Student: What is the target?

Tutor: A DinB-like domain-containing protein from Chloroflexota. The binder is an antibody Fv.

Student: Here is the target sequence: MDALGFMKQTLDFIHRGFRGAPEGLSDHQLHFVPEGQSHSVAWCMWHAARIEDLFFQQIFQGKPAEWETGGWAAKTGLPEKGFGTGQTTEDAAALRIASLEQFREYQARVAELSVAFLESASKEDLEREVKLGERTEKLGESINLHLVIHLNGHRGEVNLLRGMMGFDPVLLNQGG

And the starting Fv: VH: QVQLVQSGAEVKKPGASVKVSCKASGYDFLWFYMHWVRQAPGQGLEWMGEILPLIGKTNYNEKFKSRVTMTRDTSTSTVYMELSSLRSEDTAVYYCARDKGDGALDLWGQGTTVTVSS VL: DIQMTQSPSSLSASVGDRVTITCRASQGIFKFLAWYQQKPGKAPKLLIYSASRLHTGVPSRFSGSGSGTDFTFTISSLQPEDIATYYCQQYSNTPVTFGQGTKLEIK

Co-folded model of the target and the binder:
Amino acid sequence: MDALGFMKQTLDFIHRGFRGAPEGLSDHQLHFVPEGQSHSVAWCMWHAARIEDLFFQQIFQGKPAEWETGGWAAKTGLPEKGFGTGQTTEDAAALRIASLEQFREYQARVAELSVAFLESASKEDLEREVKLGERTEKLGESINLHLVIHLNGHRGEVNLLRGMMGFDPVLLNQGG
Amino acid sequence: QVQLVQSGAEVKKPGASVKVSCKASGYDFLWFYMHWVRQAPGQGLEWMGEILPLIGKTNYNEKFKSRVTMTRDTSTSTVYMELSSLRSEDTAVYYCARDKGDGALDLWGQGTTVTVSS
Amino acid sequence: DIQMTQSPSSLSASVGDRVTITCRASQGIFKFLAWYQQKPGKAPKLLIYSASRLHTGVPSRFSGSGSGTDFTFTISSLQPEDIATYYCQQYSNTPVTFGQGTKLEIK
């Protein structure tokens, strides 16, 4: 299995995890934040999709984010701006998805575009440089750090939050 | 200390350009939109545009779009607003302000007075 | 563009009074509205965002309410240090727009 194949498989696992994140949750449970914490399942879903959209569309390709072109802030009742990074604990805890149905559509669209990018990429493209502020990273390193490692961490948060509310973890009960 | 510190007052003649700087410190500069808002003497607040420092993406108010340019220097955590073809009605205090992530402006620079007169 | 209309343009009240300022949007903005206080010669300060959420460090005598097109800002018991001009701001759509301001004075 080459690096692109590994990335596609890993991203698919992450996508399935976030697609399943709200399963069985009421609106209250979707937005539940443990005492002394700031991340809900909703926050994790929003942050993950916004970061994926930012990297795959804007940073890697110079394209507008799907968030903007699809008008998803208005459709979902979420902030037009912001990605969650650097957000205060108060603002993070207050995040609410007003339309889960619309948000799942956004999430699915982001996943589709990310997969299309990876399917069009070559192994040589993974050595291409991308710029993040002052830093220069190889495309492959950027995908690994900001999309594989980072988003999978938030998938772990989702499963912790689900467990705290008495729900099964997503994907951990598959074959296992 | 979380703050925005702007460059000093400017006096310009009609037809000139002005470039105002806004240096950010104490927070994650790249990830928050920075806005520019101006206020003419005795008047209200007027939004000019915004920039995301991470990627340099700008959105301008159509009123200013032909004359305004917003840029940033990520190595110094500084944003710039340049307004060209100055007119007397451009006399105002120019503020930079940080977007807290939802569109509300929770941190403001001290303001830069630009006076356009012959 | 979304026009923001504040009422009243100016207001005079006594210390301890309840003060109410309204803000009306020309189209629906859900809860994407903020309130600012500006003292002479100073930059605006954020008081309230998301129509009703108090910004960190803002005294609890300040409050906001509303959704859609009609919004209200209230000072429950006016203090001498509350002399300022108050602005609402919509951040639902670009261009971002502000109300024309309400100048508050103590009798």
């Amino acid at each position: 299995m080459d690096a692109l194949g590994f990335m596609k498989q890993t991203l698919d696992f992450i996508h399935r995890g976030f697609r399943g994140a709200p399963e069985g949750l009421s609106d209250h449970q979707l937005h539940f934040v443990p005492e002394g914490q700031s991340h809900s399942v909703a926050w994790c879903m929003w942050h993950a999709a916004r970061i994926e959209d930012l990297f795959f569309q804007q940073i890697f390709q110079g394209k507008p984010a799907e968030w903007e072109t699809g008008g998803w802030a208005a459709k979902t009742g979420l902030p037009e701006k912001g990605f969650g990074t650097g957000q205060t604990t108060e603002d993070a805890a207050a995040l609410r998805i007003a339309s889960l149905e619309q948000f799942r559509e956004y999430q699915a669209r982001v996943a589709e575009l990310s997969v299309a990018f990876l399917e069009s990429a070559s192994k040589e493209d993974l050595e291409r440089e991308v710029k993040l502020g002052e830093r220069t990273e190889k495309l492959g390193e950027s995908i690994n750090l900001h999309l594989v490692i980072h988003l999978n961490g938030h998938r772990g948060e989702v499963n912790l939050l689900r467990g705290m509310m008495g729900f099964d973890p997503v994907l951990l009960n598959q074959g296992g | 200390q979380v703050q925005l510190v702007q460059s000093g007052a400017e006096v310009k003649k009609p037809g000139a350009s002005v470039k105002v700087s806004c240096k950010a410190s104490g927070y994650d500069f790249l990830w928050f939109y920075m806005h520019w808002v101006r206020q003419a003497p005795g008047q209200g607040l007027e939004w000019m545009g915004e920039i995301l420092p991470l990627i340099g993406k700008t959105n301008y108010n159509e009123k200013f779009k032909s004359r305004v340019t917003m840029t940033r220097d990520t190595s110094t955590s500084t944003v710039y607003m340049e307004l060209s073809s100055l007119r007397s009605e451009d006399t105002a205090v120019y503020y930079c302000a940080r977007d807290k992530g939802d569109g509300a402006l929770d941190l403001w620079g001290q303001g830069t007075t630009v006076t356009v007169s012959s | 563009d979304i026009q923001m209309t504040q009422s009243p343009s100016s207001l005079s009240a006594s210390v301890g009074d309840r003060v109410t300022i309204t803000c009306r949007a020309s189209q629906g903005i859900f809860k994407f509205l903020a309130w600012y206080q500006q003292k002479p010669g100073k930059a605006p300060k954020l008081l309230i965002y998301s129509a009703s959420r108090l910004h960190t460090g803002v005294p609890s005598r300040f409050s906001g309410s509303g959704s859609g097109t009609d919004f209200t800002f209230t000072i429950s018991s006016l203090q001498p240090e509350d002399i300022a001009t108050y602005y609402c701001q919509q951040y639902s759509n670009t261009p971002v727009t502000f109300g024309q301001g309400t100048k508050l004075e103590i009798k």

Where is the site?

Tutor: It centres on the target loop from G77 to Q87, with helical residues such as L54, Q58, E68 and D91, and another patch around G133. Target residues have no prefix; H: and L: mark the antibody's heavy and light chains, each numbered sequentially. All structures and outcomes here come from computation, not experiment. Each step is compared with the parent, the best design so far.

Student: Does L:T94N gain or lose affinity?

Tutor: It gains predicted affinity and becomes the parent. In CDR-L3, threonine has no lasting contact, while asparagine just grazes K81. Its amide could suit a lysine neighbour, but so light a touch explains little.

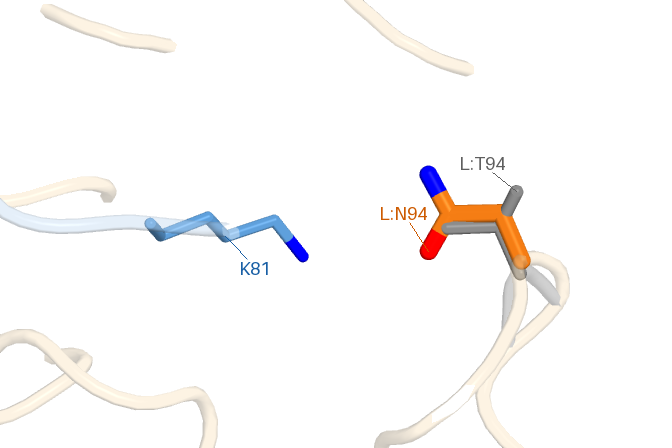
L:T94N near K81, with the old side chain gray, the new one orange and target residues blue. Only one of the repeated predictions is pictured each time, with dashes for its possible hydrogen bonds; only those that persist from model to model count as bonds in the text.

Student: Do H:G101D and H:D106G improve binding, or are they a liability?

Tutor: They improve modelled binding, and both carry forward. In CDR-H3, H:D101 keeps glycine's backbone hydrogen bond to G82, nestles against G82 and Q87, and adds hydrogen bonds to Q87 and the backbone of F83 and G84. A carboxylate suits a loop's exposed NH groups. Position H:106 stays off the target, so H:D101 is the likelier cause, though it isn't isolated.

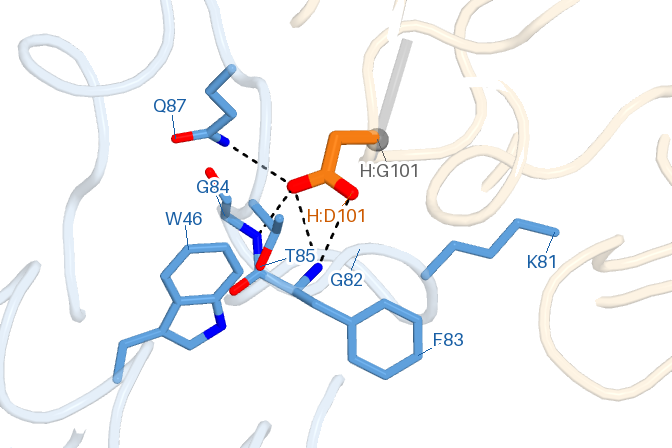
H:G101D beside G82, F83, G84 and Q87.

Student: L:F32Y, L:N93G and L:N94G: good idea or bad?

Tutor: Bad; predicted binding drops sharply. In CDR-L1, tyrosine keeps phenylalanine's contact with L78 and P79 and adds hydrogen bonds to the G77 and L78 backbone. But the hydrogen bond L:N94 makes to K81 in this parent goes, and L:R53 leaves A94. L:N93 has no contact to lose, though adjacent glycines may loosen CDR-L3.

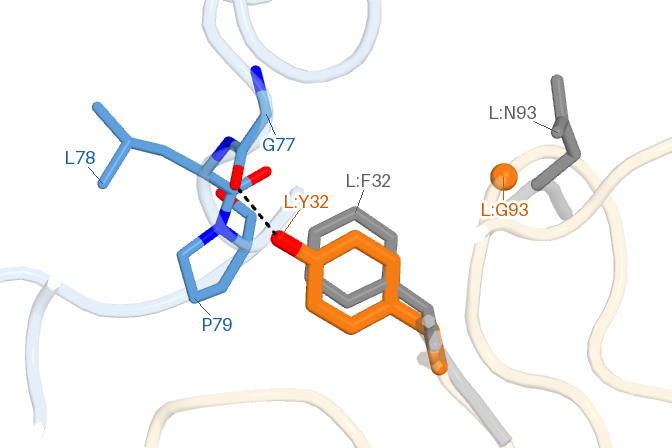
L:F32Y and L:N93G, with target residues G77, L78 and P79.

Student: Would it bind better or worse after H:T58K, L:F30Y and L:P95T?

Tutor: Better, by prediction, so all three join the parent. Either ring at L:30 rests against G77, and the other two positions stay off the target. CDR-L3's hydrogen bonding to K81 shifts from L:N94 to L:N93, through backbone. These contacts don't clearly explain the gain.

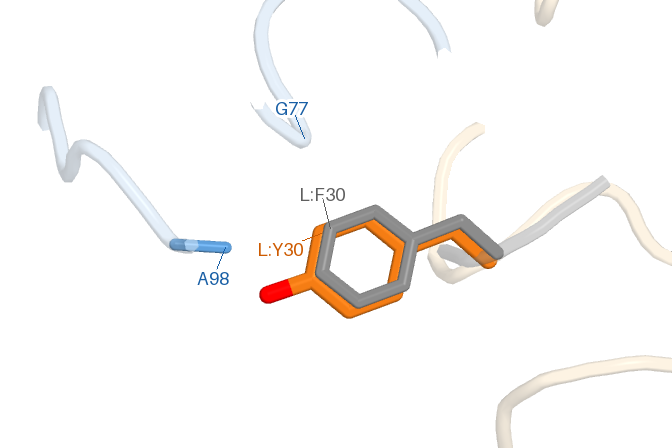
L:F30Y with G77 and A98.

Student: Are H:K57Y and H:D102F beneficial, detrimental or neutral?

Tutor: Predicted to be strongly detrimental, and the complex can't be placed reliably, so the new contacts are unknown. In the parent, H:K57 of CDR-H2 forms a salt bridge with E68, and H:D102 lies against P79. Tyrosine cannot supply that positive charge, and phenylalanine may crowd the loop; either could matter.

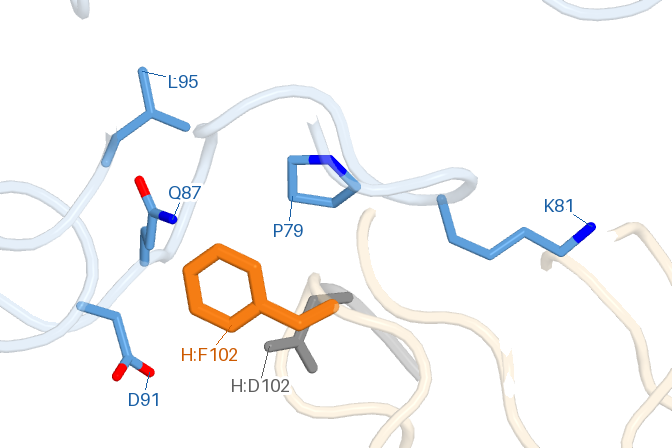
H:D102F, with P79, K81, Q87 and D91.

Student: H:D102N with L:N94G: keep, cut or indifferent?

Tutor: Indifferent; modelled binding is about flat, and the parent stays. H:N102 still meets P79. L:G94 trades asparagine's hydrogen bond, now to E68, for a backbone one to K81. H:K100 moves closer against D91, while the H:D101–G82 backbone bond and the L:N93–K81 bond go. Neither original side chain seems essential, unless the effects cancel.

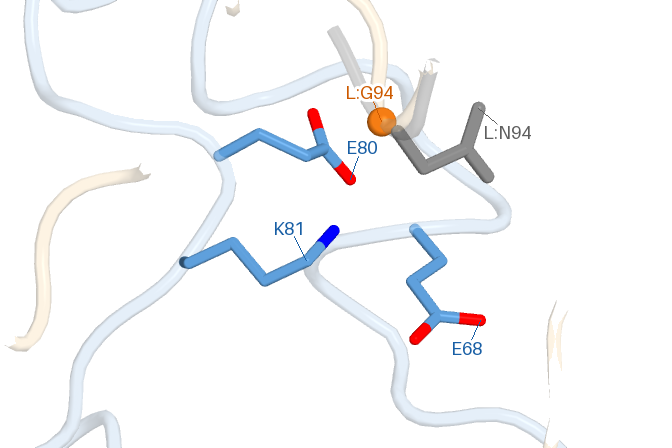
L:N94G with E68, E80 and K81.

Student: Is affinity gained or lost with H:L52H and L:S92W?

Tutor: A lot of predicted affinity is lost. Histidine still meets F83 from CDR-H2, but is more polar than leucine against that ring. L:S92 only skims E80, whereas tryptophan reaches A74, and the L:Y30–G77 and L:N93–K81 contacts disappear. Its bulk may displace the light-chain loops, though either edit could be responsible.

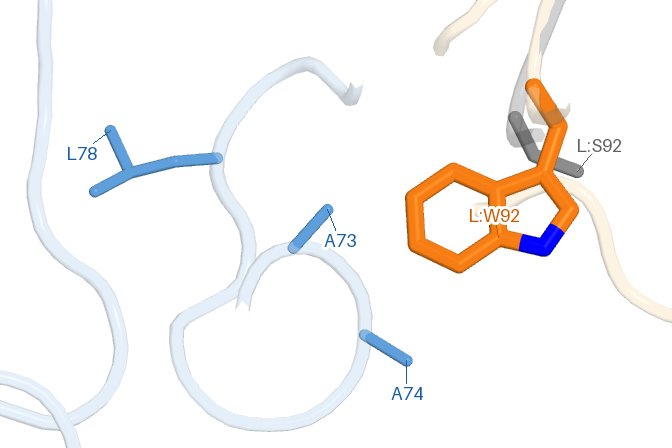
L:S92W with A73, A74 and L78.

Student: Are H:F32L and L:F32W an improvement or a liability?

Tutor: A predicted improvement, and both are kept. In CDR-H1, leucine only brushes T85 and G86, where phenylalanine sits against G86. L:W32 gives up G77 but covers L78 and P79, a hydrophobic surface that plausibly suits a broad ring. L:R53 gains a salt bridge to D91, while H:D101 loses its hydrogen bond to Q87. Neither edit can take sole credit.

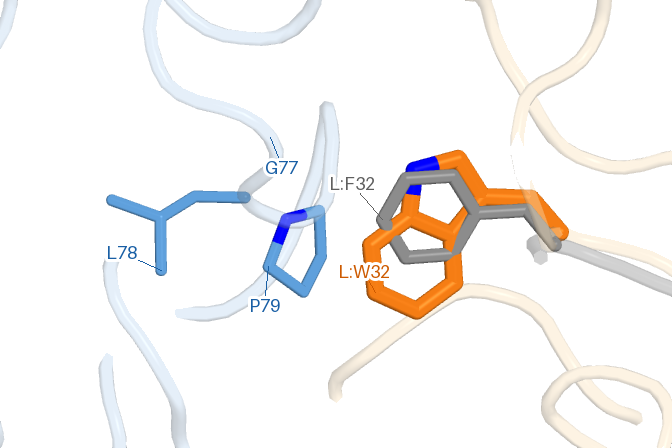
L:F32W with G77, L78 and P79.

Student: Is H:D99Y a good or bad idea?

Tutor: Bad; computed binding drops. Aspartate hardly reaches K81, while tyrosine presses against K81 and G82. H:D101 then loses G82 and its hydrogen bond to F83, and sits near the like-charged D91. H:D73 similarly approaches E134, which H:S75 now touches. The ring seems to gain contact by disturbing a more useful arrangement in CDR-H3.

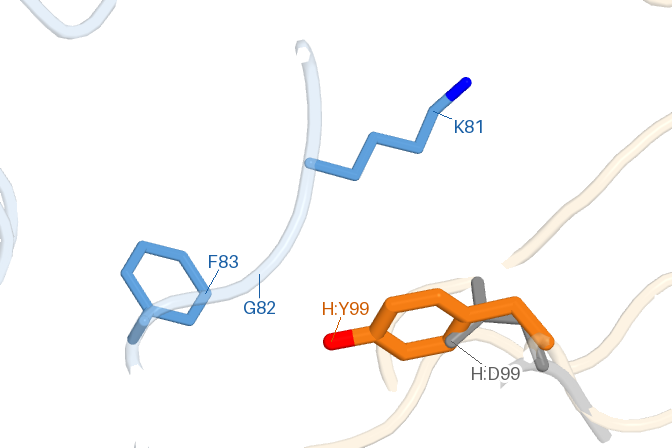
H:D99Y with K81, G82 and F83.

Student: Better or worse after H:D28L and H:G103P?

Tutor: Much worse, in the prediction. Both turn faint contacts into firmer ones, H:L28 with T85 and G86, and H:P103 with K81. H:D101 regains its hydrogen bond to Q87 but loses the backbone bond to G82. H:D102 leaves P79, and H:E50 fits less closely against K81. Proline may bend CDR-H3 unfavorably, though leucine could contribute.

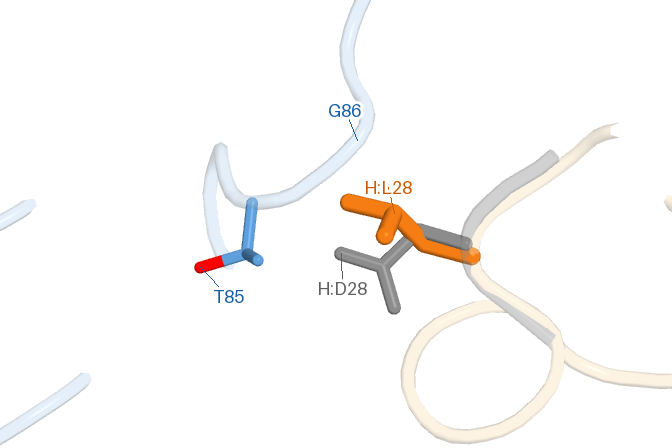
H:D28L with T85 and G86.

Student: Which label fits H:L52Y: beneficial, detrimental or neutral?

Tutor: Detrimental to predicted binding. Both residues contact F83, so there is no obvious lost interaction. Together with the histidine variant, this suggests the spot prefers a compact aliphatic side chain to a polar ring.

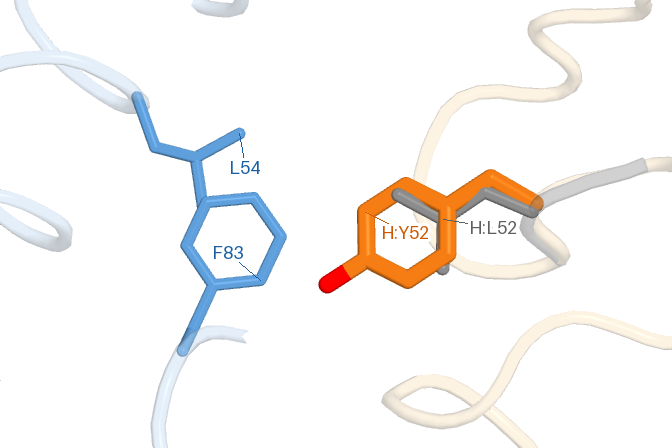
H:L52Y with L54 and F83.

Student: What's the call on H:L32S and L:Y30H: keep, cut or indifferent?

Tutor: Cut; expected binding worsens. Serine loses leucine's light touch on T85 and G86, and histidine only skims G77, where tyrosine rests firmly. H:D73 again nears E134. Both smaller side chains may leave the glycine-rich loop less well covered.

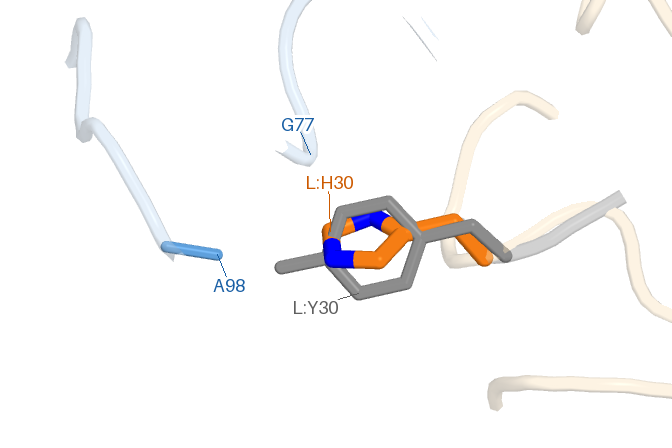
L:Y30H with G77 and A98.

Student: Do H:D101N, L:Y30F and L:W32M gain or lose affinity?

Tutor: They lose heavily in predicted affinity. H:N101 still touches G82 and Q87 and bonds to F83's backbone, but the hydrogen bonds to G82 and G84 go; an amide is probably a poorer partner for those NH groups. L:F30 moves from G77 to A74, while L:M32 stays on L78 and P79. L:R53 swaps its D91 salt bridge for contact with A94, H:L54 loses its backbone bond to G133, and H:D73 nears E134. The blame can't be divided.

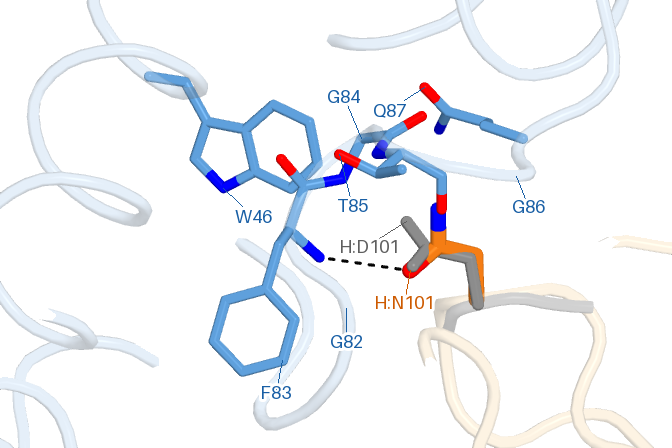
H:D101N with G82, F83, G84 and Q87.

Student: Do H:K100R and L:W32Y improve binding or harm it?

Tutor: They harm modelled binding severely. Arginine keeps the salt bridge to D91, and tyrosine keeps L78 and P79 while adding a hydrogen bond to G77's backbone. Yet L:R53 loses its bridge to D91, L:Y49 loosens from it, and H:I55 leaves I59; H:D73 and H:S75 approach E134. Arginine may crowd D91's other partners. Tyrosine is also suspect, since both steps placing it at L:32 fare badly, though never alone.

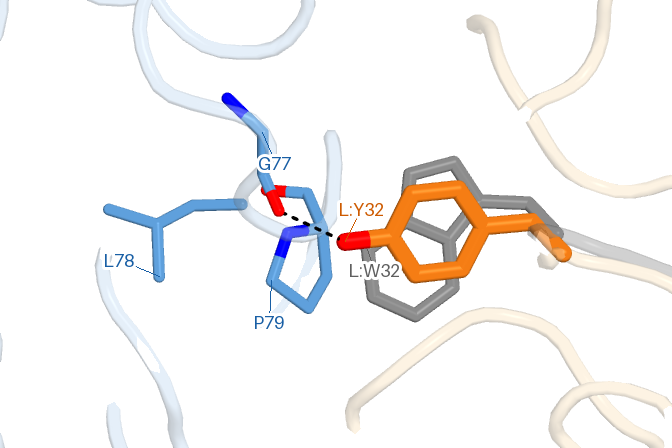
L:W32Y with G77, L78 and P79.

Student: H:G101 and L:F32 are the starting residues. Is H:D101G with L:W32F a good or bad idea?

Tutor: Bad; predicted binding falls. Glycine keeps only the backbone bond to G82, losing F83, G84 and Q87. Phenylalanine still covers L78 and P79 and regains G77. That points toward the missing aspartate, without separating it from the smaller ring.

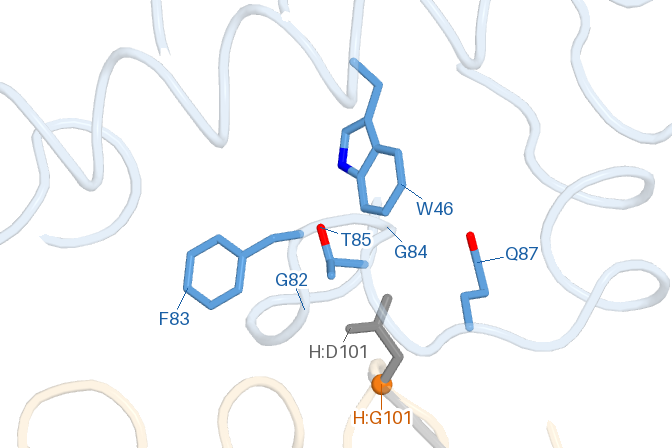
H:D101G with G82, F83, G84 and Q87.

Student: Which design is best overall?

Tutor: The parent carrying H:F32L, H:T58K, H:G101D, H:D106G, L:F30Y, L:F32W, L:T94N and L:P95T. It is predicted to bind far better than the start, with a confidently modelled interface.

Its sequence is: VH: QVQLVQSGAEVKKPGASVKVSCKASGYDFLWLYMHWVRQAPGQGLEWMGEILPLIGKKNYNEKFKSRVTMTRDTSTSTVYMELSSLRSEDTAVYYCARDKDDGALGLWGQGTTVTVSS VL: DIQMTQSPSSLSASVGDRVTITCRASQGIYKWLAWYQQKPGKAPKLLIYSASRLHTGVPSRFSGSGSGTDFTFTISSLQPEDIATYYCQQYSNNTVTFGQGTKLEIK

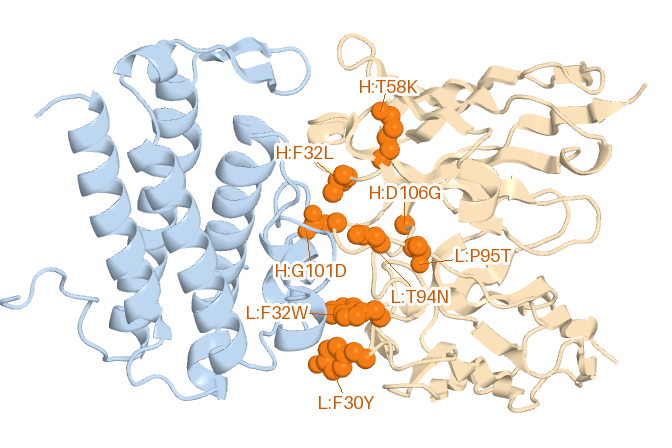
The whole final complex, with the target pale blue, the binder pale orange and side chains that differ from the start as orange spheres.

Student: So what does this target want from a binder?

Tutor: The predictions favor a close fit to its G77–Q87 loop: aspartate at H:101 for the backbone from G82 to G84, tryptophan at L:32 over L78 and P79, tyrosine at L:30 against G77, and leucine at H:52 beside F83. Most of these preferences are inferred from combined edits.

They also favor matched charges, with H:K57 facing E68, and H:K100 and L:R53 facing D91. H:E50 pairs with K81, H:W31 fills the patch formed by I51, L54, F83 and T85, and H:L54 and H:T74 hold the region around G133, though none of those four is varied here.

They disfavor polar rings at H:52 and bulk at H:99, and, less certainly, tryptophan at L:92, proline at H:103, tyrosine at L:32 and replacing either interface lysine. Extra contact tends not to pay when it disturbs CDR-H3's hold on the loop or the partners of D91.